The target is a NUDIX domain-containing protein from Bacillaceae. Its site lies mostly on strands, mixing hydrophobic side chains with histidines and charged groups, and extends onto nearby loops. The binder is a nanobody, numbered sequentially along its chain. All structures and outcomes here are computed, not measured.

Target sequence: MKNPFHHLARAVFINENKILLAQAKGDTNTFLPGGHVEFGESANETLKREIQEEMGIDCAPDHFLGLIEHKWEKKGILHCEINQLFEVKSSELSLDINPPSCEPHLSFFGVV

Starting nanobody: QVQLVESGGGLVQAGGSLRLSCAASGYTSSIILMGWFRQAPGKEREGVAAMLIANDRTLYADSVKGRFTISRDKGKNTVYLQMDSLKPEDTATYYCAAYAFSPGYKSSYHWGQGTQVTVSS

The nanobody starts with CDR1 against the target's His70, Leu32 and Ile19, CDR2 against Ile14, Leu65 and Glu87, and CDR3 stretching from Phe31 to Trp72. Every mutation below is in the binder, and each step is compared with the best design so far.

## Step 1: Ser102Ala + Pro103Glu

Is Ser102Ala + Pro103Glu bad news for binding? No, predicted binding rises, and both mutations stay.

In CDR3, Ser102 only grazes the target, whereas Ala102 takes over a backbone hydrogen bond to the target's His70 from the binder's Phe101. Glu103 rests against the target's Trp72, as proline did. The binder's Tyr27 also gains a hydrogen bond to His70, so the loops may be better seated.

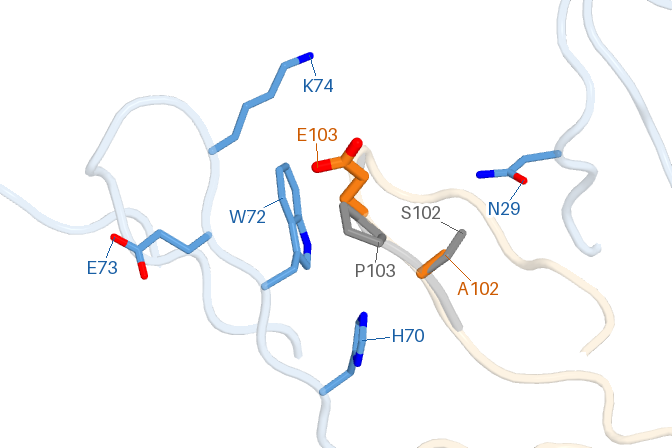
Ser102Ala + Pro103Glu near the target's His70 and Trp72, with old side chains gray, new ones orange and target residues blue. Each close-up shows one of several predicted models, with close polar atoms joined by dashes; some don't hold up in repeat predictions, and the text doesn't count them.

## Step 2: Ala54Tyr + Phe101Tyr

Does Ala54Tyr + Phe101Tyr help or hurt? It hurts badly in the prediction.

Ala54, in CDR2, lies against the target's Leu65, and Phe101 nestles among its Arg10, Ile68, His70 and Asn83. The mutant cannot be placed reliably, so its contacts are unknown. A ring replacing a methyl could crowd the interface, as could the added hydroxyl at 101.

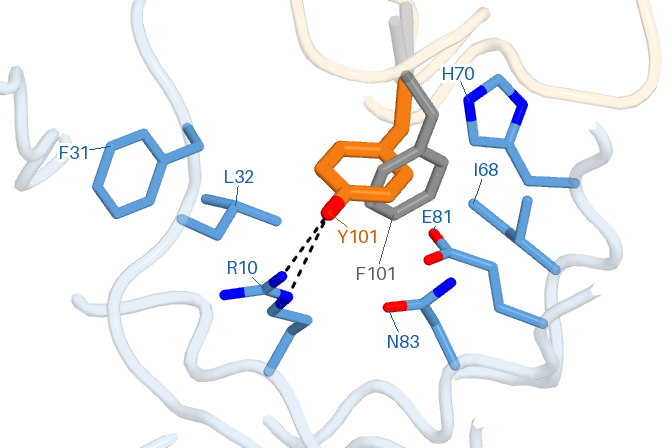
Phe101Tyr with the target's Arg10, Ile68, His70 and Asn83.

## Step 3: Leu59Tyr + Lys106Arg

Is binding preserved, improved or reduced after Leu59Tyr + Lys106Arg? It is predicted to be reduced.

In CDR2, Tyr59 trades leucine's contacts with the target's Asn17 and Ile19 for Ile14, which the binder's Arg57 stops touching. In CDR3, Arg106 keeps lysine's salt bridge to the target's Asp27 and its packing on Asn29 and Phe31. The CDR2 reshuffle is the more visible suspect.

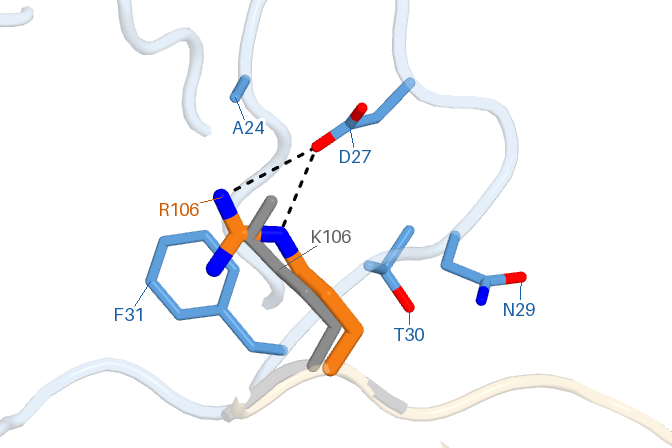
Lys106Arg beside the target's Asp27, Asn29 and Phe31.

## Step 4: Ala54Ser + Arg57Val + Ser107Phe

Keep or toss Ala54Ser + Arg57Val + Ser107Phe? Toss it, because modelled binding worsens sharply.

Ser54 still meets the target's Leu65. Val57, in CDR2, loses arginine's salt bridge to Glu87 and scarcely reaches Ile14. Phe107 keeps its backbone bond to the target's Thr30 and adds packing on Thr30, Phe31 and Leu32, but its CDR3 neighbors slip from Arg10 and Trp72. The new packing apparently cannot cover these losses.

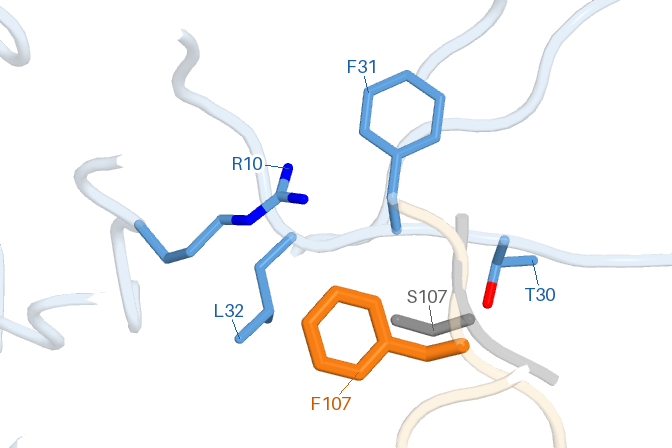
Ser107Phe with the target's Thr30, Phe31 and Leu32.

## Step 5: Ala54Ser + Phe101Pro + Ala102Glu

Does Ala54Ser + Phe101Pro + Ala102Glu damage the interface? Yes, binding is expected to suffer.

Ser54 adds a hydrogen bond to the backbone of the target's Leu65, and Glu102 keeps the backbone bond to His70. Of phenylalanine's partners, however, Pro101 retains only His70, and the binder's Tyr27 loses its bond to the target's Lys71 backbone. Thinner contact along this strand may contribute.

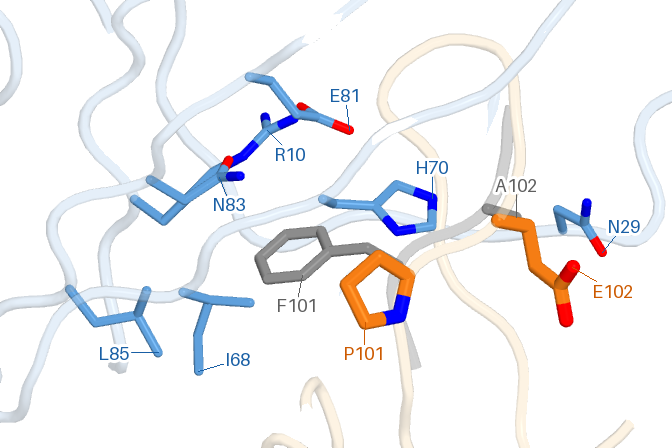
Phe101Pro + Ala102Glu near the target's Ile68, His70 and Asn83.

## Step 6: Tyr99Trp + Tyr105Phe + Ser107Gly

Is Tyr99Trp + Tyr105Phe + Ser107Gly bad news? No, computed binding improves, and these CDR3 mutations are carried forward.

Trp99 keeps tyrosine's contact with the target's Leu21 and its hydrogen bond to Thr30, while exchanging a bond to the Phe31 backbone for packing on Phe31 and Leu32. A broader ring plausibly suits this hydrophobic patch. Phe105 gives up a hydrogen bond to the target's His6 but stays against His6, Leu8, His36 and Trp72. Gly107 still bonds to Thr30, which takes only backbone atoms. No single mutation can be credited.

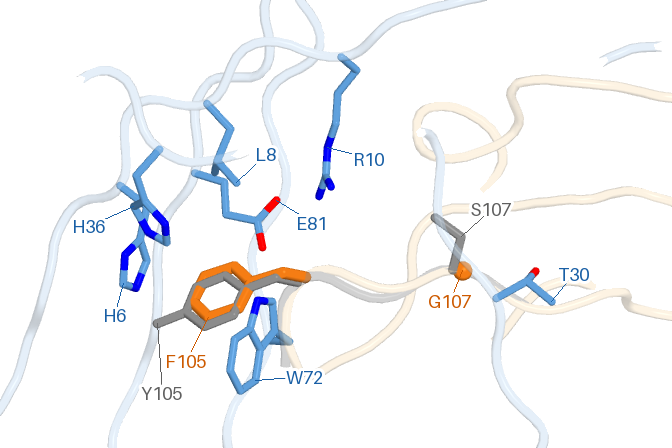
Tyr105Phe + Ser107Gly with the target's His6, Leu8, Thr30, His36 and Trp72.

## Step 7: Phe101Pro + Gly104Gln

Does Phe101Pro + Gly104Gln help or hurt? Neither, as predicted binding is about the same, and the pair is not adopted.

Pro101 holds the target's Ile68 and His70 but leaves Arg10 and Asn83, and the binder's Tyr27 lets go of His70 and Lys71. Where Gly104 merely brushed the target's Trp72, glutamine lies against Trp72 and Lys74 and hydrogen bonds to the lysine. Gains and losses may cancel.

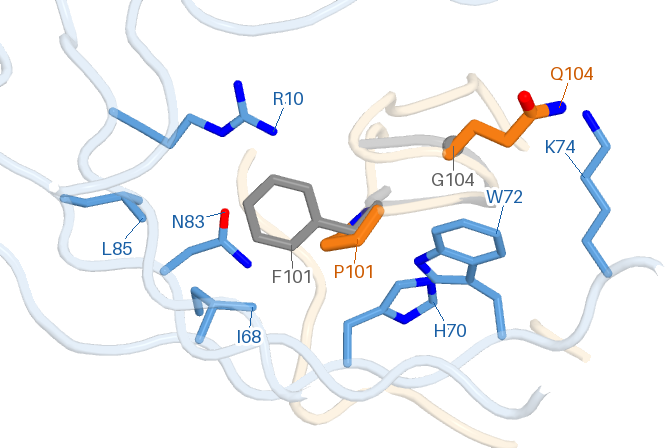
Phe101Pro + Gly104Gln near the target's Ile68, His70, Trp72 and Lys74.

## Step 8: Arg57Lys + Phe105Ser

Does Arg57Lys + Phe105Ser preserve, improve or reduce binding? It greatly reduces predicted binding.

Lys57 still touches the target's Ile14 but, although positive, forms no salt bridge with Glu87, perhaps for lack of arginine's reach. Ser105 gains a hydrogen bond to the target's Glu81 while abandoning His6, Leu8, His36 and Trp72. Either loss could matter.

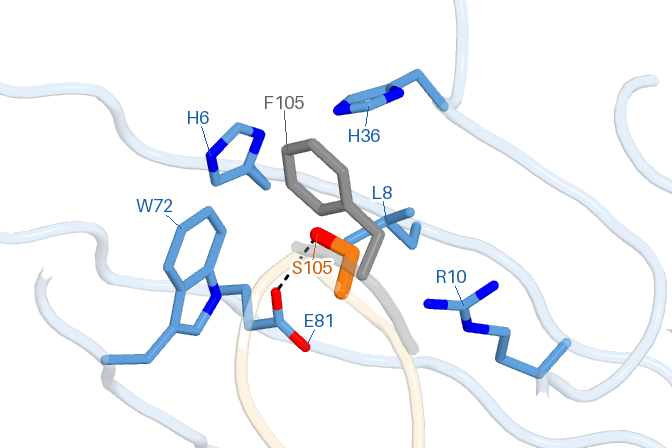
Phe105Ser among the target's His6, Leu8, His36, Trp72 and Glu81.

## Step 9: Arg57Glu + Phe105Met + Tyr109Met

Is Arg57Glu + Phe105Met + Tyr109Met one to keep or toss? Toss it, since computed binding falls steeply.

Glu57 puts a negative charge beside the target's Glu87, likely turning attraction into repulsion. Met105 covers the target's Leu8 and His36 but misses His6 and Trp72. At the end of CDR3, Met109 loses tyrosine's faint contact with the target's Val111.

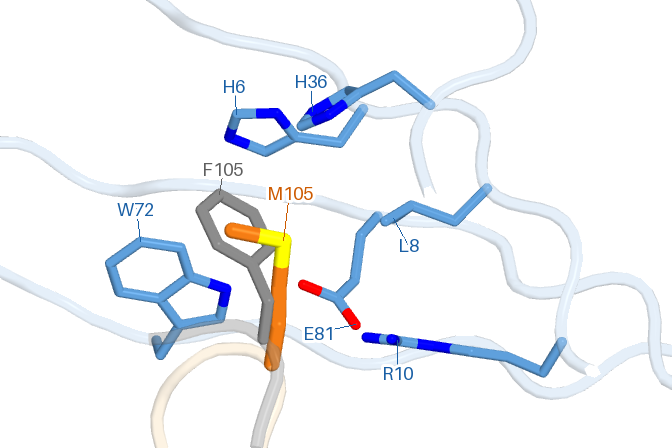
Phe105Met with the target's His6, Leu8, His36 and Trp72.

## Step 10: Tyr27Phe + Arg57Leu + Gly104Arg

Would Tyr27Phe + Arg57Leu + Gly104Arg damage the interface? Yes, severely, according to the prediction.

In CDR1, Phe27 lacks tyrosine's hydroxyl and no longer holds the target's His70 or Lys71. Leu57 comes away from Ile14 and Glu87. Arg104 reaches the target's Trp72 but brings positive charge close to Lys74. All three are plausible liabilities.

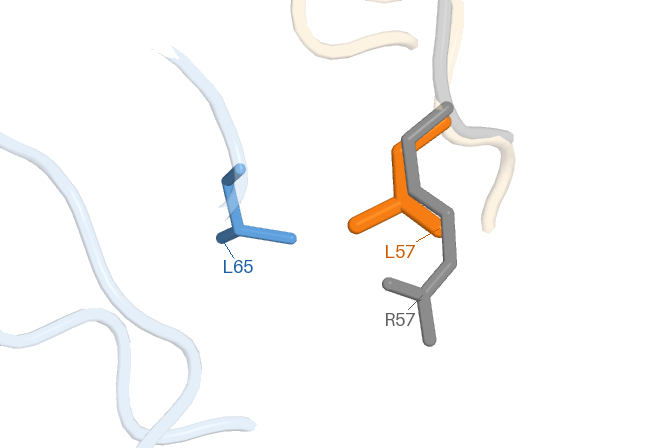
Arg57Leu near the target's Leu65, with the old binder laid onto the new pose.

## Step 11: Arg57Val + Phe101Trp

Is Arg57Val + Phe101Trp bad news for binding? Yes, modelled binding suffers.

Trp101 keeps phenylalanine's partners and extends to the target's Leu85. Val57 touches Ile14 but cannot pair with Glu87. That salt bridge has vanished with every replacement of Arg57, always in a poorer design, which suggests it matters, although other mutations accompany each case.

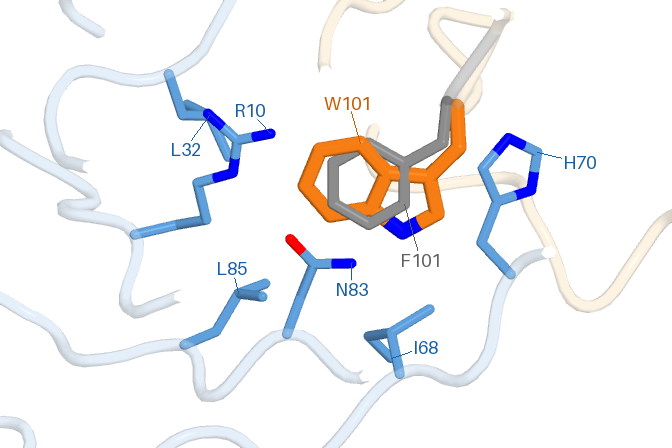
Phe101Trp with the target's Arg10, Ile68, His70, Asn83 and Leu85.

## Step 12: Ile32Asp + Gly104Val + Lys106Arg

Does Ile32Asp + Gly104Val + Lys106Arg help or hurt? It is predicted to hurt a great deal.

No trustworthy arrangement emerges, so only the old contacts offer clues. Ile32, in CDR1, sits on the target's Ile68 and Leu85, where a charged aspartate would be costly to bury. Branched Val104 might strain the loop near Trp72, while arginine at 106 managed to pair with Asp27 in step 3.

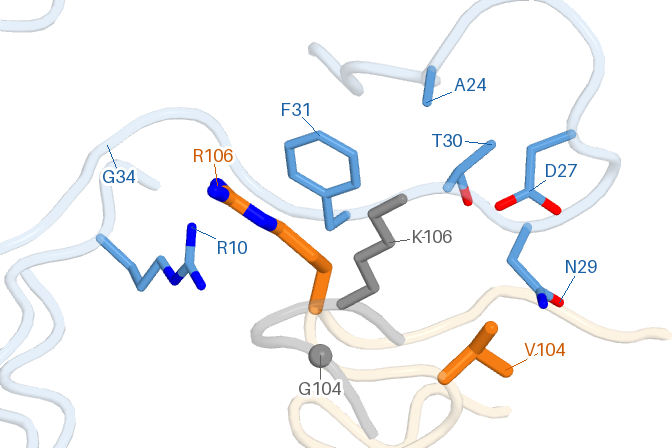
Gly104Val + Lys106Arg with the target's Arg10, Asp27, Asn29 and Phe31.

## Step 13: Leu33Trp + Phe101Trp

Is binding preserved, improved or reduced following Leu33Trp + Phe101Trp? It is strongly reduced in the model.

In CDR1, Trp33 extends leucine's contact with the target's Ile19 to Leu21 and Leu32, and Trp101 again adds Leu85. These gains do not explain the drop. Crowding is possible, since the binder's Trp99 already occupies Leu21 and Leu32.

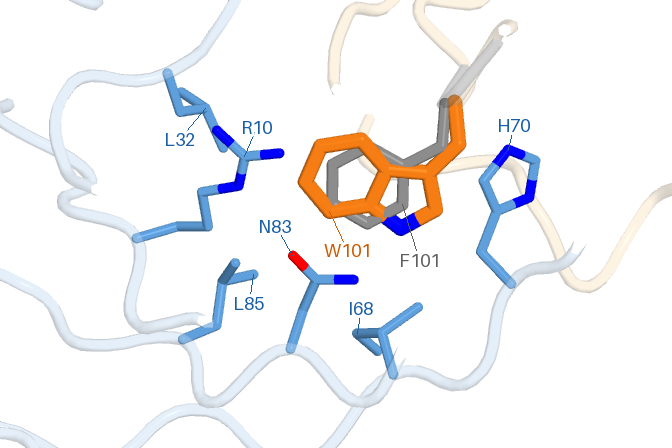
Phe101Trp among the target's Ile68, His70, Asn83 and Leu85.

## Step 14: Phe105Asn + Lys106Asn

Should we keep or toss Phe105Asn + Lys106Asn? Either would do, as predicted binding barely moves, and the best design so far stands.

Asn105 retains only Leu8 of the ring's packing partners, but it keeps the backbone bond to the target's Arg10 and bonds to Glu81 through both backbone and side chain. Asn106 touches just Asn29, losing Phe31 and the Asp27 salt bridge. The ring and this bridge both seem dispensable here, which sharpens suspicion of position 57 in steps 8 and 9.

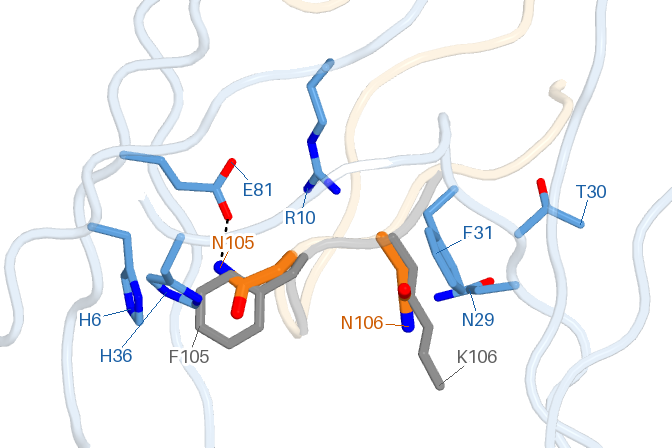
Phe105Asn + Lys106Asn near the target's Arg10, Asn29, Phe31 and Glu81.

## Step 15: Tyr27Leu + Ala102Arg

Does Tyr27Leu + Ala102Arg harm the interface? Yes, binding is expected to weaken.

Leu27 gives up tyrosine's packing and hydrogen bonds at the target's His70 and Lys71. Arg102 keeps alanine's backbone bond to His70 and adds nothing. Losing tyrosine may contribute, but step 7 shed the same contacts without a net cost, so arginine remains a suspect.

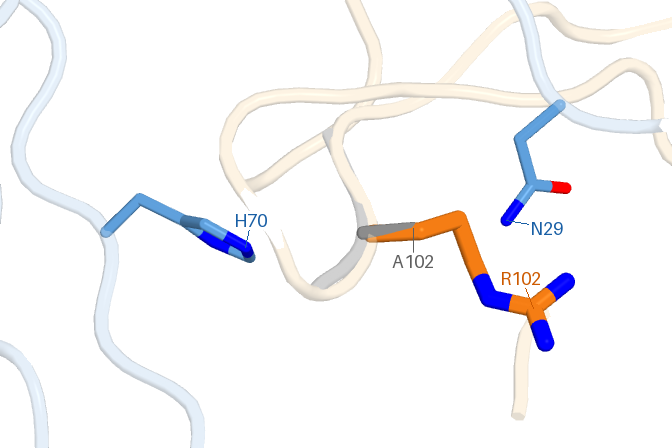
Ala102Arg beside the target's Asn29 and His70.

## Step 16: Thr58Pro + Ser108Gln

Is Thr58Pro + Ser108Gln bad news? No, predicted binding rises, and both mutations are kept.

Position 58, in CDR2, stays clear of the target, and position 108, in CDR3, only skims its Asn29 before and after. The binder's framework residues Tyr60 and Asp62 even lose hydrogen bonds to the target's Asn17. Contacts do not explain the gain, though proline might steady the backbone beside Arg57.

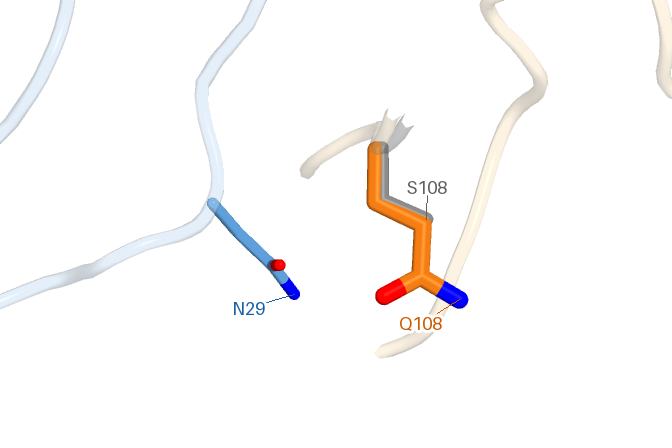
Ser108Gln next to the target's Asn29.

## Step 17: Trp99Tyr + Glu103Val

Does Trp99Tyr + Glu103Val help or hurt? It hurts predicted binding, so the pair is dropped.

Tyr99 gains hydrogen bonds to the backbone of the target's Thr30 and Phe31 but loses tryptophan's packing on Phe31 and Leu32. Val103 keeps Trp72 and adds Lys74, though without glutamate's negative charge near that lysine. Together with step 6, this suggests that hydrophobic coverage serves position 99 better than extra hydrogen bonds, but neither step isolates it.

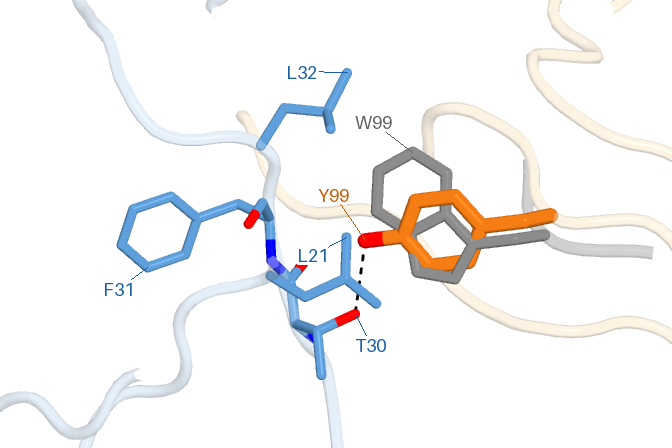
Trp99Tyr with the target's Leu21, Thr30, Phe31 and Leu32.

## What this target wants

The overall best is the step 16 design, carrying Thr58Pro + Tyr99Trp + Ser102Ala + Pro103Glu + Tyr105Phe + Ser107Gly + Ser108Gln. It is predicted to bind far better than the start, with a confidently modelled interface.

Final nanobody: QVQLVESGGGLVQAGGSLRLSCAASGYTSSIILMGWFRQAPGKEREGVAAMLIANDRPLYADSVKGRFTISRDKGKNTVYLQMDSLKPEDTATYYCAAWAFAEGFKGQYHWGQGTQVTVSS

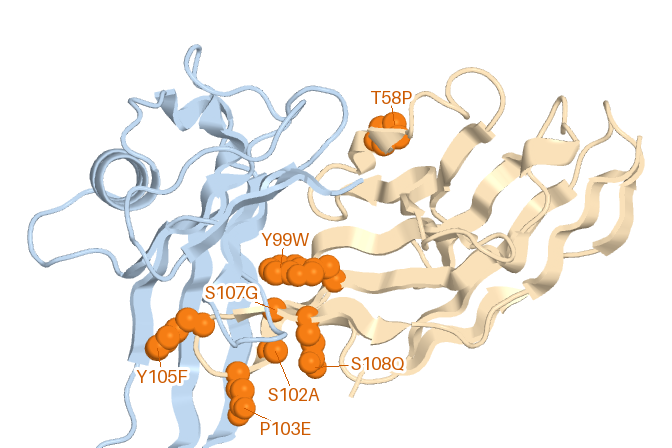
The whole final complex, with the target pale blue, the binder pale orange and side chains that differ from the start as orange spheres.

The predictions favor arginine at binder position 57, reaching the target's Glu87 and Ile14, and tryptophan at 99, covering Leu21, Phe31 and Leu32. They favor moderately sized hydrophobic residues at 32, 33 and 59, facing the target's Ile68, Leu85 and Ile19, with alanine at 54 against Leu65.

Around the target's His70, the preferred design uses Tyr27 and Phe101, although their contacts can apparently be traded for others. The binder's backbone at 102, 105 and 107 bonds to the target's His70, Arg10 and Thr30, with small side chains serving well at 102 and 107. Phenylalanine suits 105 and lysine 106, but a pair of asparagines does about as well.

The predictions argue against replacing Arg57, placing like charges beside the target's Glu87 or Lys74, putting charge at 32, and adding bulk at 33 or 54. Because mutations always came in groups, each preference is an inference.